Side-chain replacements in a minibinder against bacterial DUF4926

The surface that the binder covered on DUF4926, a bacterial protein, was made up of beta strands and neighboring loops, with aliphatic and aromatic side chains lying among charged ones. The binder, 82 residues long, met this surface with its first and third helices. The structures and outcomes described here are all predictions, with no affinity measurement behind them.

Target sequence: MIPDIGDIIELVTDIPEKNLRAGVRGAVVHCHGNDVYEIEFTDENGETLDFSALHAKHFIVVWRAETRQWIPIAEQTSALVAGLPDDAAKEVLDFARFLFMRNYQSAGYKVLRKNSLSQHKHHTQIV

Starting binder sequence: SPPDPAEEREILIIIIRSLSRLLARRLKEALAESDDDDDREEFEFQIAYVEEVMEGIETFDNEELRETLRIQREIFRSLRRQ

Structure prediction before any mutation:
């Protein structure tokens, strides 16, 4: 996804020389070319804290000005994983599998308790 | 799922304030450097518009905020061409 004016980004790296931490958000206010963007970082009231020219490798887009919508969590997660070494990306996949299994088991348990009928569905992943 | 209107409002206000401060600065620089009377009149109008947005933004409804964002992005792009 190509950042554009008005988009909200989130840092995925620390930038210590600018006192910027991973996880902070800012607005794209200029496109410099060569994948470099001017970001305005603001406080909770929208007042300017700083401007910084950043290469797109340092951030992901989290909100789109053109559509006025959040980027779906799955797409944000994919963008983060794309910047990881293979072993770290595998750790993310392993954790996602854990969460999927936990939610599947919880959903299966609720269905079984709520639906006390004798009909069995094949819940092989639960057993 | 559709965006929460209150959340959209909060984001729009933040972004519009950010763009407004930058636009006001760049438009004033463009005005100071321009000799063309028609260009100068347009810059003065756009500066007044942006300043009115900054003063009144808390009174805008969501439709006005959406239109303001569209207009300010358009003004910003027109300045970038120079």
């Amino acid at each position: 996804m190509i950042p554009d004016i008005g988009d909200i980004i989130e840092l995925v790296t620390d930038i210590p020389e600018k006192n910027l931490r991973a996880g902070v958000r800012g607005a794209v206010v200029h496109c410099h070319g060569n994948d470099v963007y001017e970001i305005e970082f603001t406080d909770e009231n929208g007042e300017t804290l700083d401007f910084s020219a950043l290469h797109a490798k340092h951030f992901i887009v989290v909100w789109r000005a053109e559509t006025r919508q959040w980027i779906p969590i799955a797409e944000q997660t994919s963008a983060l994983v794309a910047g990881l070494p293979d072993d770290a990306a595998k750790e993310v996949l392993d954790f996602a599998r854990f969460l999927f299994m936990r939610n599947y088991q919880s959903a299966g348990y609720k269905v079984l308790r709520k639906n006390s009928l004798s009909q069995h569905k094949h819940h092989t992943q639960i057993v | 799922s559709p965006p929460d209107p209150a959340e959209e409002r909060e984001i729009l206000i933040i972004i519009i304030r950010s763009l407004s401060r930058l636009l006001a600065r760049r438009l004033k620089e463009a005005l100071a450097e321009s000799d063309d009377d028609d260009d100068r009149e347009e810059f003065e109008f756009q500066i007044a518009y942006v300043e009115e947005v900054m003063e009144g933004i808390e009174t805008f409804d969501n439709e006005e905020l959406r239109e303001t964002l569209r207009i300010q992005r358009e003004i910003f792009r027109s300045l970038r061409r120079q």

At the outset, binder helix 1 laid I11, I15, L19 and L22 along a hydrophobic track that included the target's W70, W63, I8 and V29, while its S18 and R21 bonded to target E40. Helix 3 reached target D4, I5 and R68. Each trial made one or more replacements in the template, the best binder up to that point, and was judged against it.

Trial 1, R26M in helix 1, was computed to be unfavorable. The arginine had rested against target H30 and hydrogen-bonded to it. Methionine is long but lacks a side-chain hydrogen-bond donor, which may have mattered in this template. The variant could not be placed reliably on the target, so its contacts were unknown.

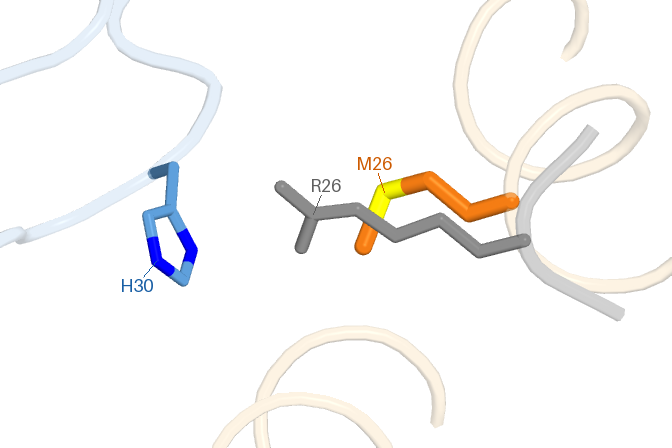
R26M beside target H30, with the old side chain in gray, the new one in orange and the target's residues in blue. Each close-up shows one of several predicted models, with close polar atoms joined by dashes; the text counts only contacts that most of the models share.

In trial 2, R66D in helix 3 underperformed in silico. Binder R66 had lain against target R68, positive charge beside positive charge, so an aspartate might have been expected to help. Yet no dependable model of the complex emerged. Arginines can stack their flat ends despite sharing a charge, and the short aspartate perhaps gave up such a contact.

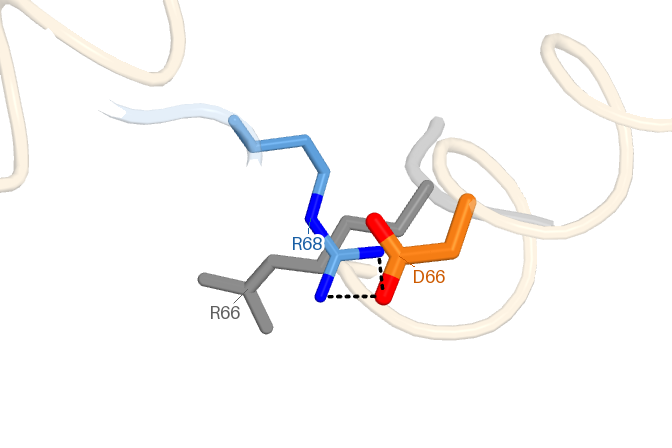
R66D and target R68.

Trial 3 made the helix 1 replacement I15V, which was predicted to improve binding greatly. Valine, one carbon smaller than isoleucine, kept the same target partners, G6, I8 and W63. New contacts appeared elsewhere: binder L19 reached target G6, and binder L69 and R73 reached target A65 and E66, respectively. Since glycine has no side chain, the target's backbone was exposed here, and the smaller residue plausibly let the helix settle closer. I15V entered the template.

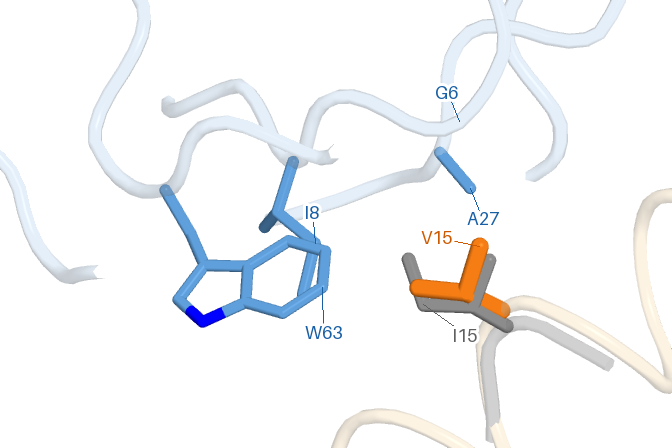
I15V among target G6, I8, A27 and W63.

P3M+I13L, in trial 4, outperformed the template in silico. Proline 3, in the binder's N-terminal loop, had no consistent partner, whereas methionine reached target W63, Q69 and W70. Position 13 in helix 1 made no lasting contact with either side chain. A flexible, nonpolar methionine suits tryptophan rings and offered the likelier explanation, although the replacements were not tested apart. Both were carried forward.

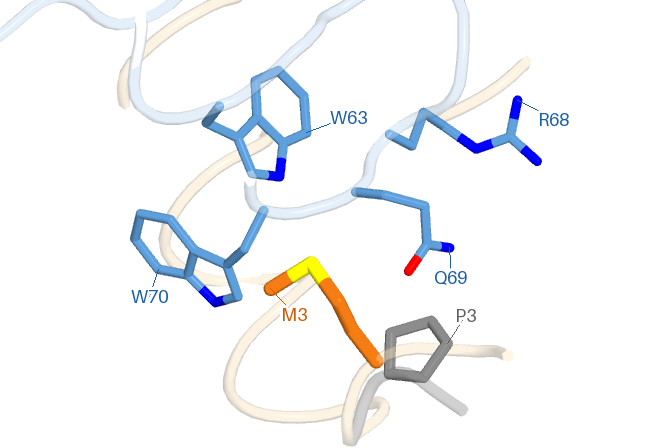
P3M near target W63, R68, Q69 and W70.

Trial 5 combined M3Q+L19N+R66K and was predicted to be very harmful. The binder's M3 had touched the two target tryptophans, its L19 had covered target I5, G6 and V29, and its R66 had adjoined target R68. The variant had no trustworthy placement. Putting polar amides at two hydrophobic contacts was a plausible cause, but the loss could not be assigned to any one change.

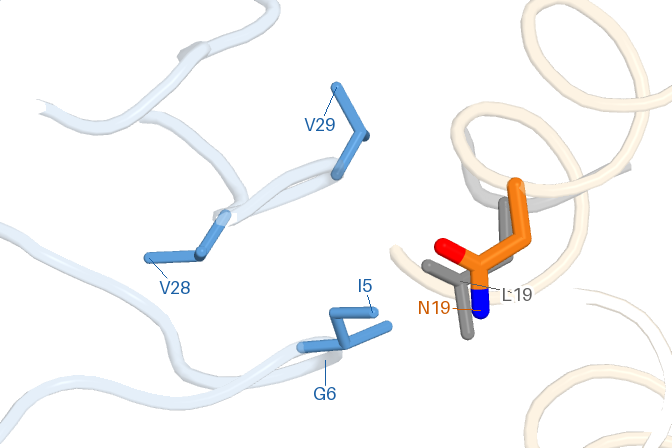
L19N with target I5, G6, V28 and V29.

The helix 1 replacement I14L, in trial 6, was predicted to be harmless but no help. Both isomers only grazed target I8 and T42, so the branching of this peripheral side chain apparently mattered little. The template retained isoleucine.

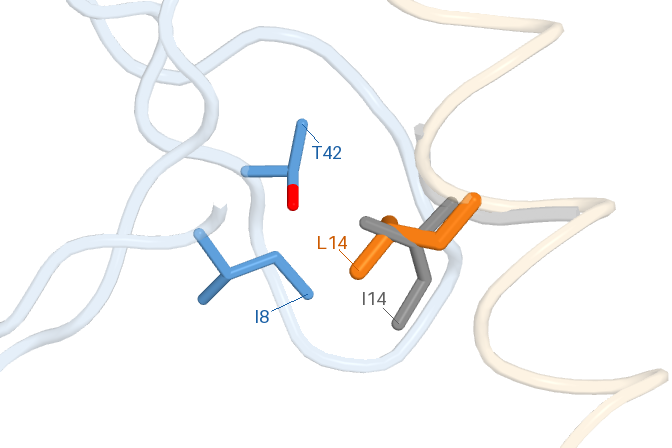
I14L near target I8 and T42.

In trial 7, L19K+R77D was computed to be strongly unfavorable. Binder L19 had occupied the nonpolar patch around target V29, and R77 in helix 3 had formed a salt bridge with target D4. The new complex was too uncertain to interpret. On the old geometry, lysine would have brought a charge onto a hydrophobic surface and aspartate would have faced another acid, either of which could have been costly.

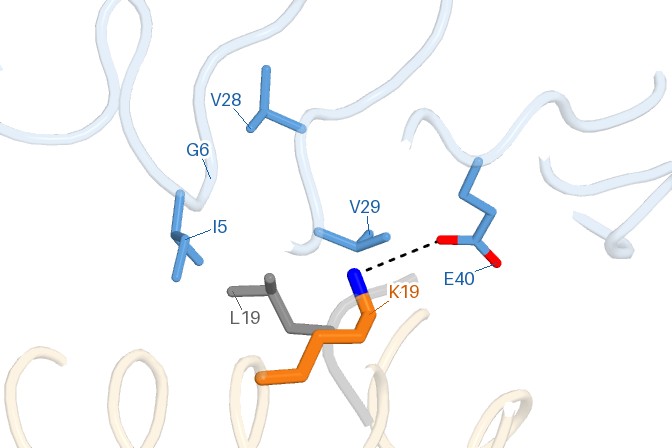
L19K with target I5, G6, V28, V29 and E40.

Trial 8, F76A in helix 3, was predicted to be helpful. The phenylalanine had touched target I5 and V29, and alanine kept only I5. Binder L19 also lost target G6, but binder L22 gained target H30 and binder R80 gained target C31. Removing the bulky ring may have allowed the helices to sit better along this strand. The template now included F76A.

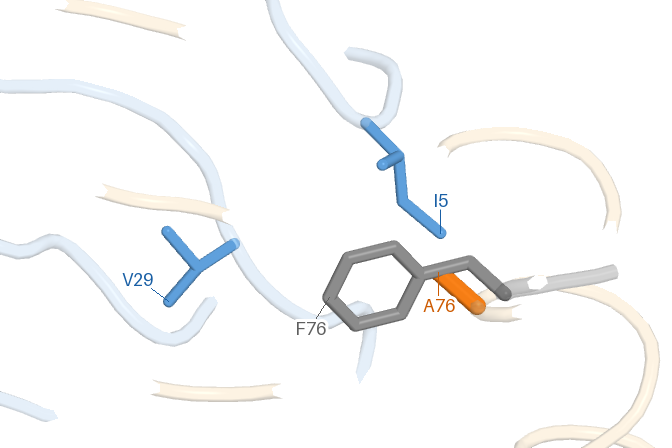
F76A beside target I5 and V29.

R21M in helix 1, tested in trial 9, was predicted to impair binding. The arginine had formed a salt bridge with target E40 and hydrogen bonds to target T48 and the backbone of G46. Methionine merely brushed target E40, T48 and F51, and binder L22 lost its contact with target H30. This polar site evidently favored a side chain with charge and hydrogen-bond donors as well as length.

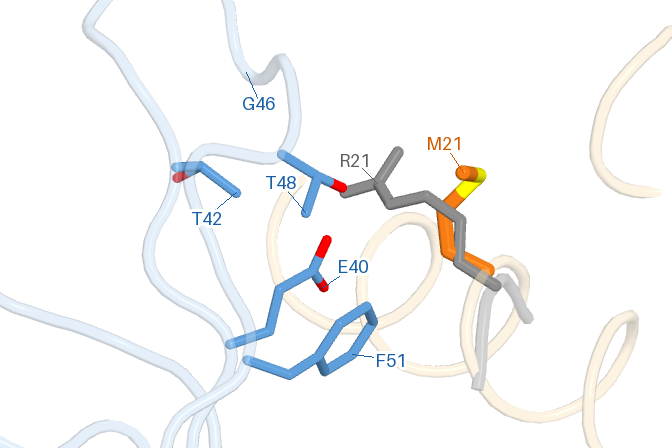
R21M among target E40, T42, G46, T48 and F51.

Trial 10, R21N+R73K+R77L, underperformed by a wide margin in silico. Binder N21 hydrogen-bonded to target E40 and T48 but lacked the salt bridge and the bond to G46. In helix 3, K73 preserved the salt bridge with target D4 and contact with I5, while losing the hydrogen bond to the I5 backbone and contacts with A65 and E66. L77 exchanged its own salt bridge to D4 for contact with I5. The thinner polar network probably explained the result, though the share of each replacement was unknown.

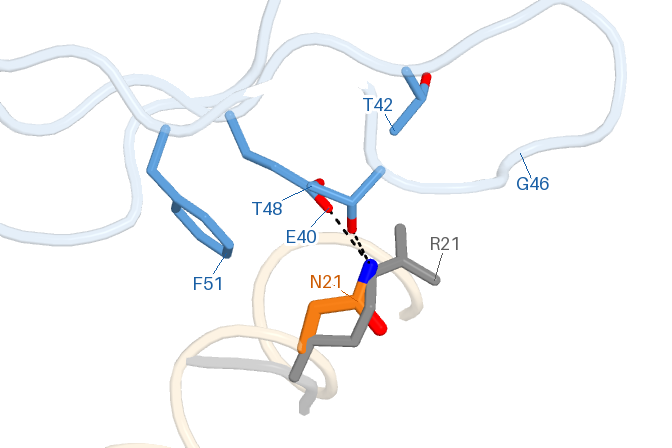
R21N among target E40, T42, G46, T48 and F51.

For trial 11, the combination L19Q+R66F+R80Y was predicted to impair binding severely. Binder Q19 stayed on target V29 and hydrogen-bonded to its backbone, but no longer touched I5. F66 still lay against target R68, and position 80 in helix 3 moved from target C31 to H30. Binder E8 gained nonpolar contact with target R68, and binder E63 a salt bridge to it. Meanwhile binder V15 lost target W63, and binder L22 and R26 lost their contact and hydrogen bond, respectively, with target H30. Helix 1 thus seemed less well seated. Every polar replacement of L19 had accompanied a large predicted loss, although never as the sole change.

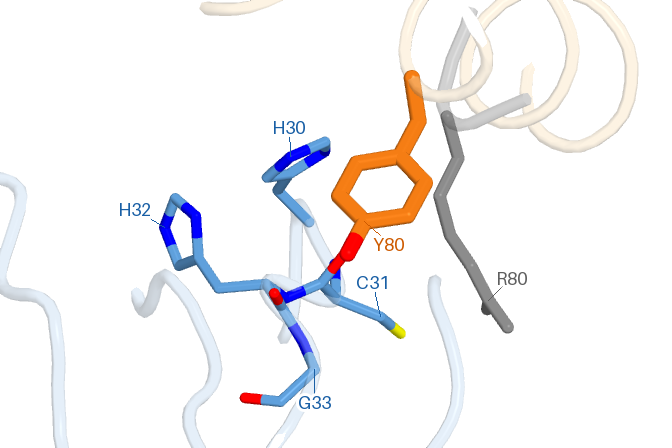
R80Y near target H30, C31, H32 and G33.

Trial 12 introduced M3E+R26H+A76F, which was computed to be highly unfavorable. Glutamate at binder position 3 gave up the methionine's contacts with target W63 and W70. H26 scarcely reached target H30, to which arginine had hydrogen-bonded, and F76 regained target V29. The return of phenylalanine reversed the gain of trial 8 and probably contributed, but the other changes could have added to the loss.

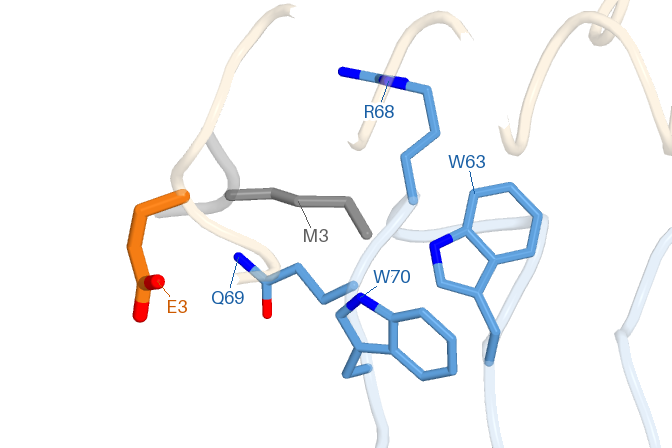
M3E near target W63, R68, Q69 and W70.

In trial 13, P2N+L22G+R77H outperformed the template in silico. Position 2 in the binder's N-terminal loop only skimmed target Q69, before and after. Glycine at 22 surrendered most of the leucine's contact with target V29, H30 and F51, while H77 replaced the salt bridge to target D4 with a hydrogen bond and also touched I5. Binder R25 now formed a salt bridge with target E38 and leaned on F51, binder L19 regained target G6, and binder M3 lost target W63. Glycine usually destabilizes a helix, but here it may have made room for a closer approach. None of the replacements could be credited alone, and all three entered the template.

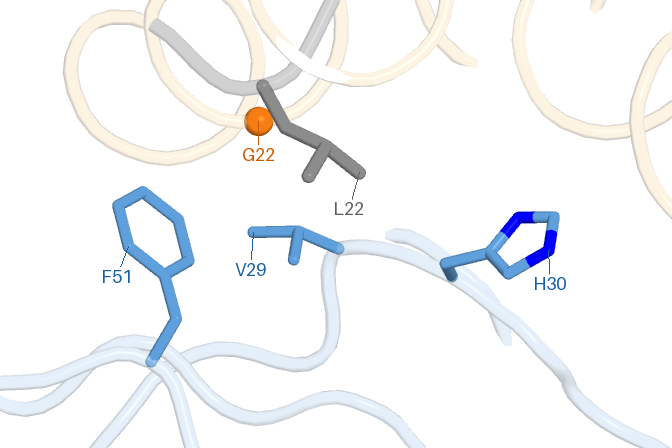
L22G beside target V29, H30 and F51.

R26N, in trial 14, was computed to be neutral and was not retained. In this template binder R26 touched target H30 without hydrogen-bonding to it, and asparagine made only glancing contact. With that bond already absent, there was perhaps less to lose than in trial 1.

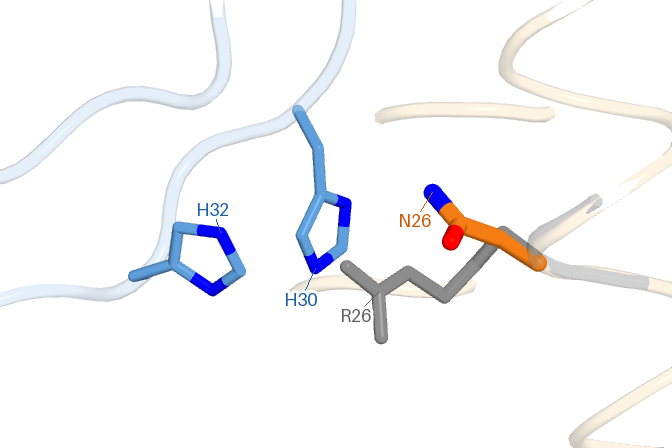
R26N near target H30 and H32.

Trial 15, R80E, left predicted binding about the same. Glutamate kept the arginine's contact with target C31, although it brought a negative charge near target D4. Tolerance of a charge reversal suggested that this position near the binder's C terminus did not depend on electrostatics. The arginine stayed.

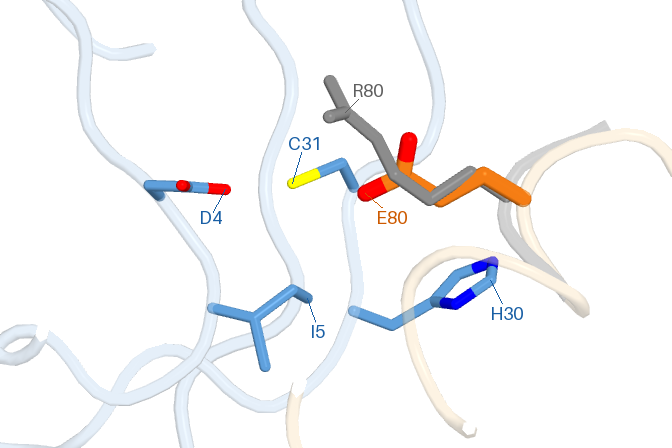
R80E with target D4, I5, H30 and C31.

In trial 16, R80L performed on a par with the template in silico. Leucine touched target H30 as well as C31, but the added nonpolar contact brought no evident benefit, again as expected of a permissive edge position. It was not adopted.

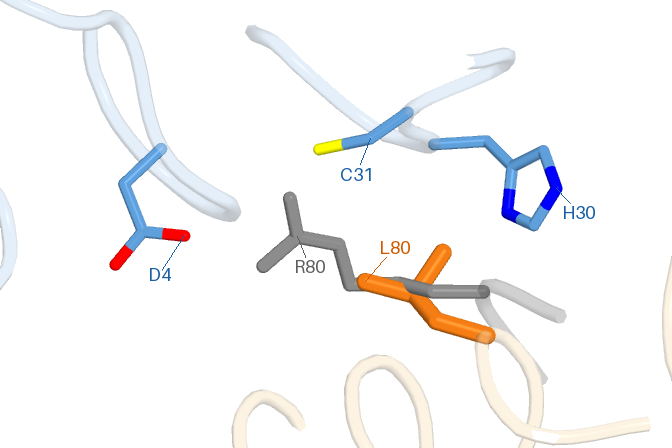
R80L near target D4, H30 and C31.

Trial 17, I11V in helix 1, was predicted to be harmless, with no gain to carry forward. Like isoleucine, valine lay against target W63 and W70. The same shortening had been strongly favorable at binder position 15, so its value evidently depended on the local fit.

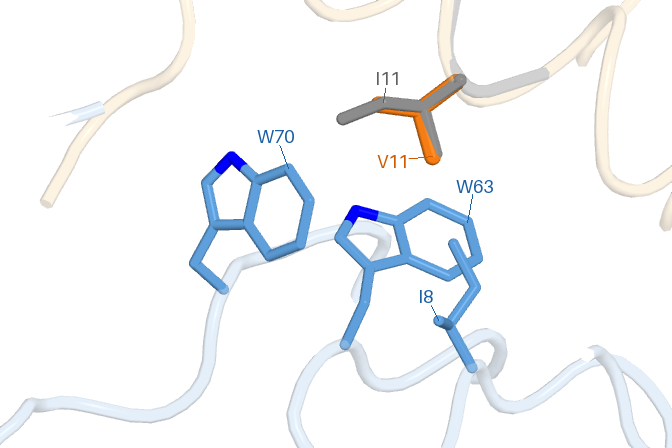
I11V with target I8, W63 and W70.

R25V+R26H, in trial 18, was computed to be neither favorable nor unfavorable. Valine at binder position 25 lost the salt bridge to target E38 and the contact with F51. H26 remained against target H30 and gained a contact and hydrogen bond with E38. The histidine may have compensated, or the salt bridge may have contributed little. The template was left unchanged.

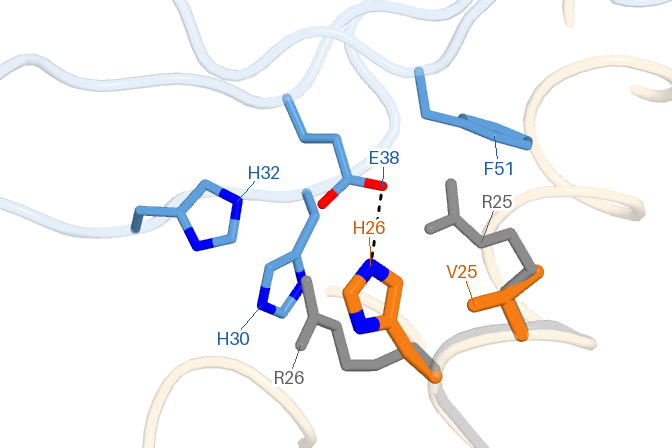
R25V+R26H with target H30, H32, E38 and F51.

The best design overall was that of trial 13, carrying P2N+P3M+I13L+I15V+L22G+F76A+R77H. It far outperformed the starting binder in silico, and its interface was modelled with confidence.

Final binder sequence: SNMDPAEEREILLIVIRSLSRGLARRLKEALAESDDDDDREEFEFQIAYVEEVMEGIETFDNEELRETLRIQREIAHSLRRQ

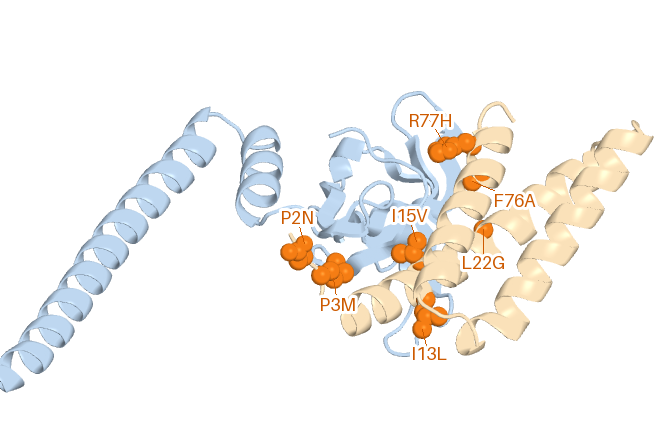
The whole final complex, with the target in pale blue, the binder in pale orange and the side chains that differ from the start as orange spheres.

Taken together, the predictions favored a compact hydrophobic face on binder helix 1: isoleucine or valine at 11 against target W63 and W70, valine at 15 over target G6 and I8, and leucine at 19 on target V29. Methionine at binder position 3 extended this face at target W70. Less bulk was preferred at binder position 76, and possibly at 22, although the latter was changed only in combination.

Around this core, the favored designs kept binder R21 and S18 at target E40, R73 at target D4 and the I5 backbone, and a hydrogen-bond donor at 77 facing D4. Binder E7, E8 and R66 stayed beside target W70 and R68; E7, E8 and S18 were never varied. Positions 14 and 80 tolerated change, as did 25 and 26 in the final template. The predictions argued against methionine at 21, aspartate at 66 and phenylalanine at 76, against methionine at 26 in the starting binder and, on the evidence of combined replacements only, against polar or charged side chains at 3 and 19.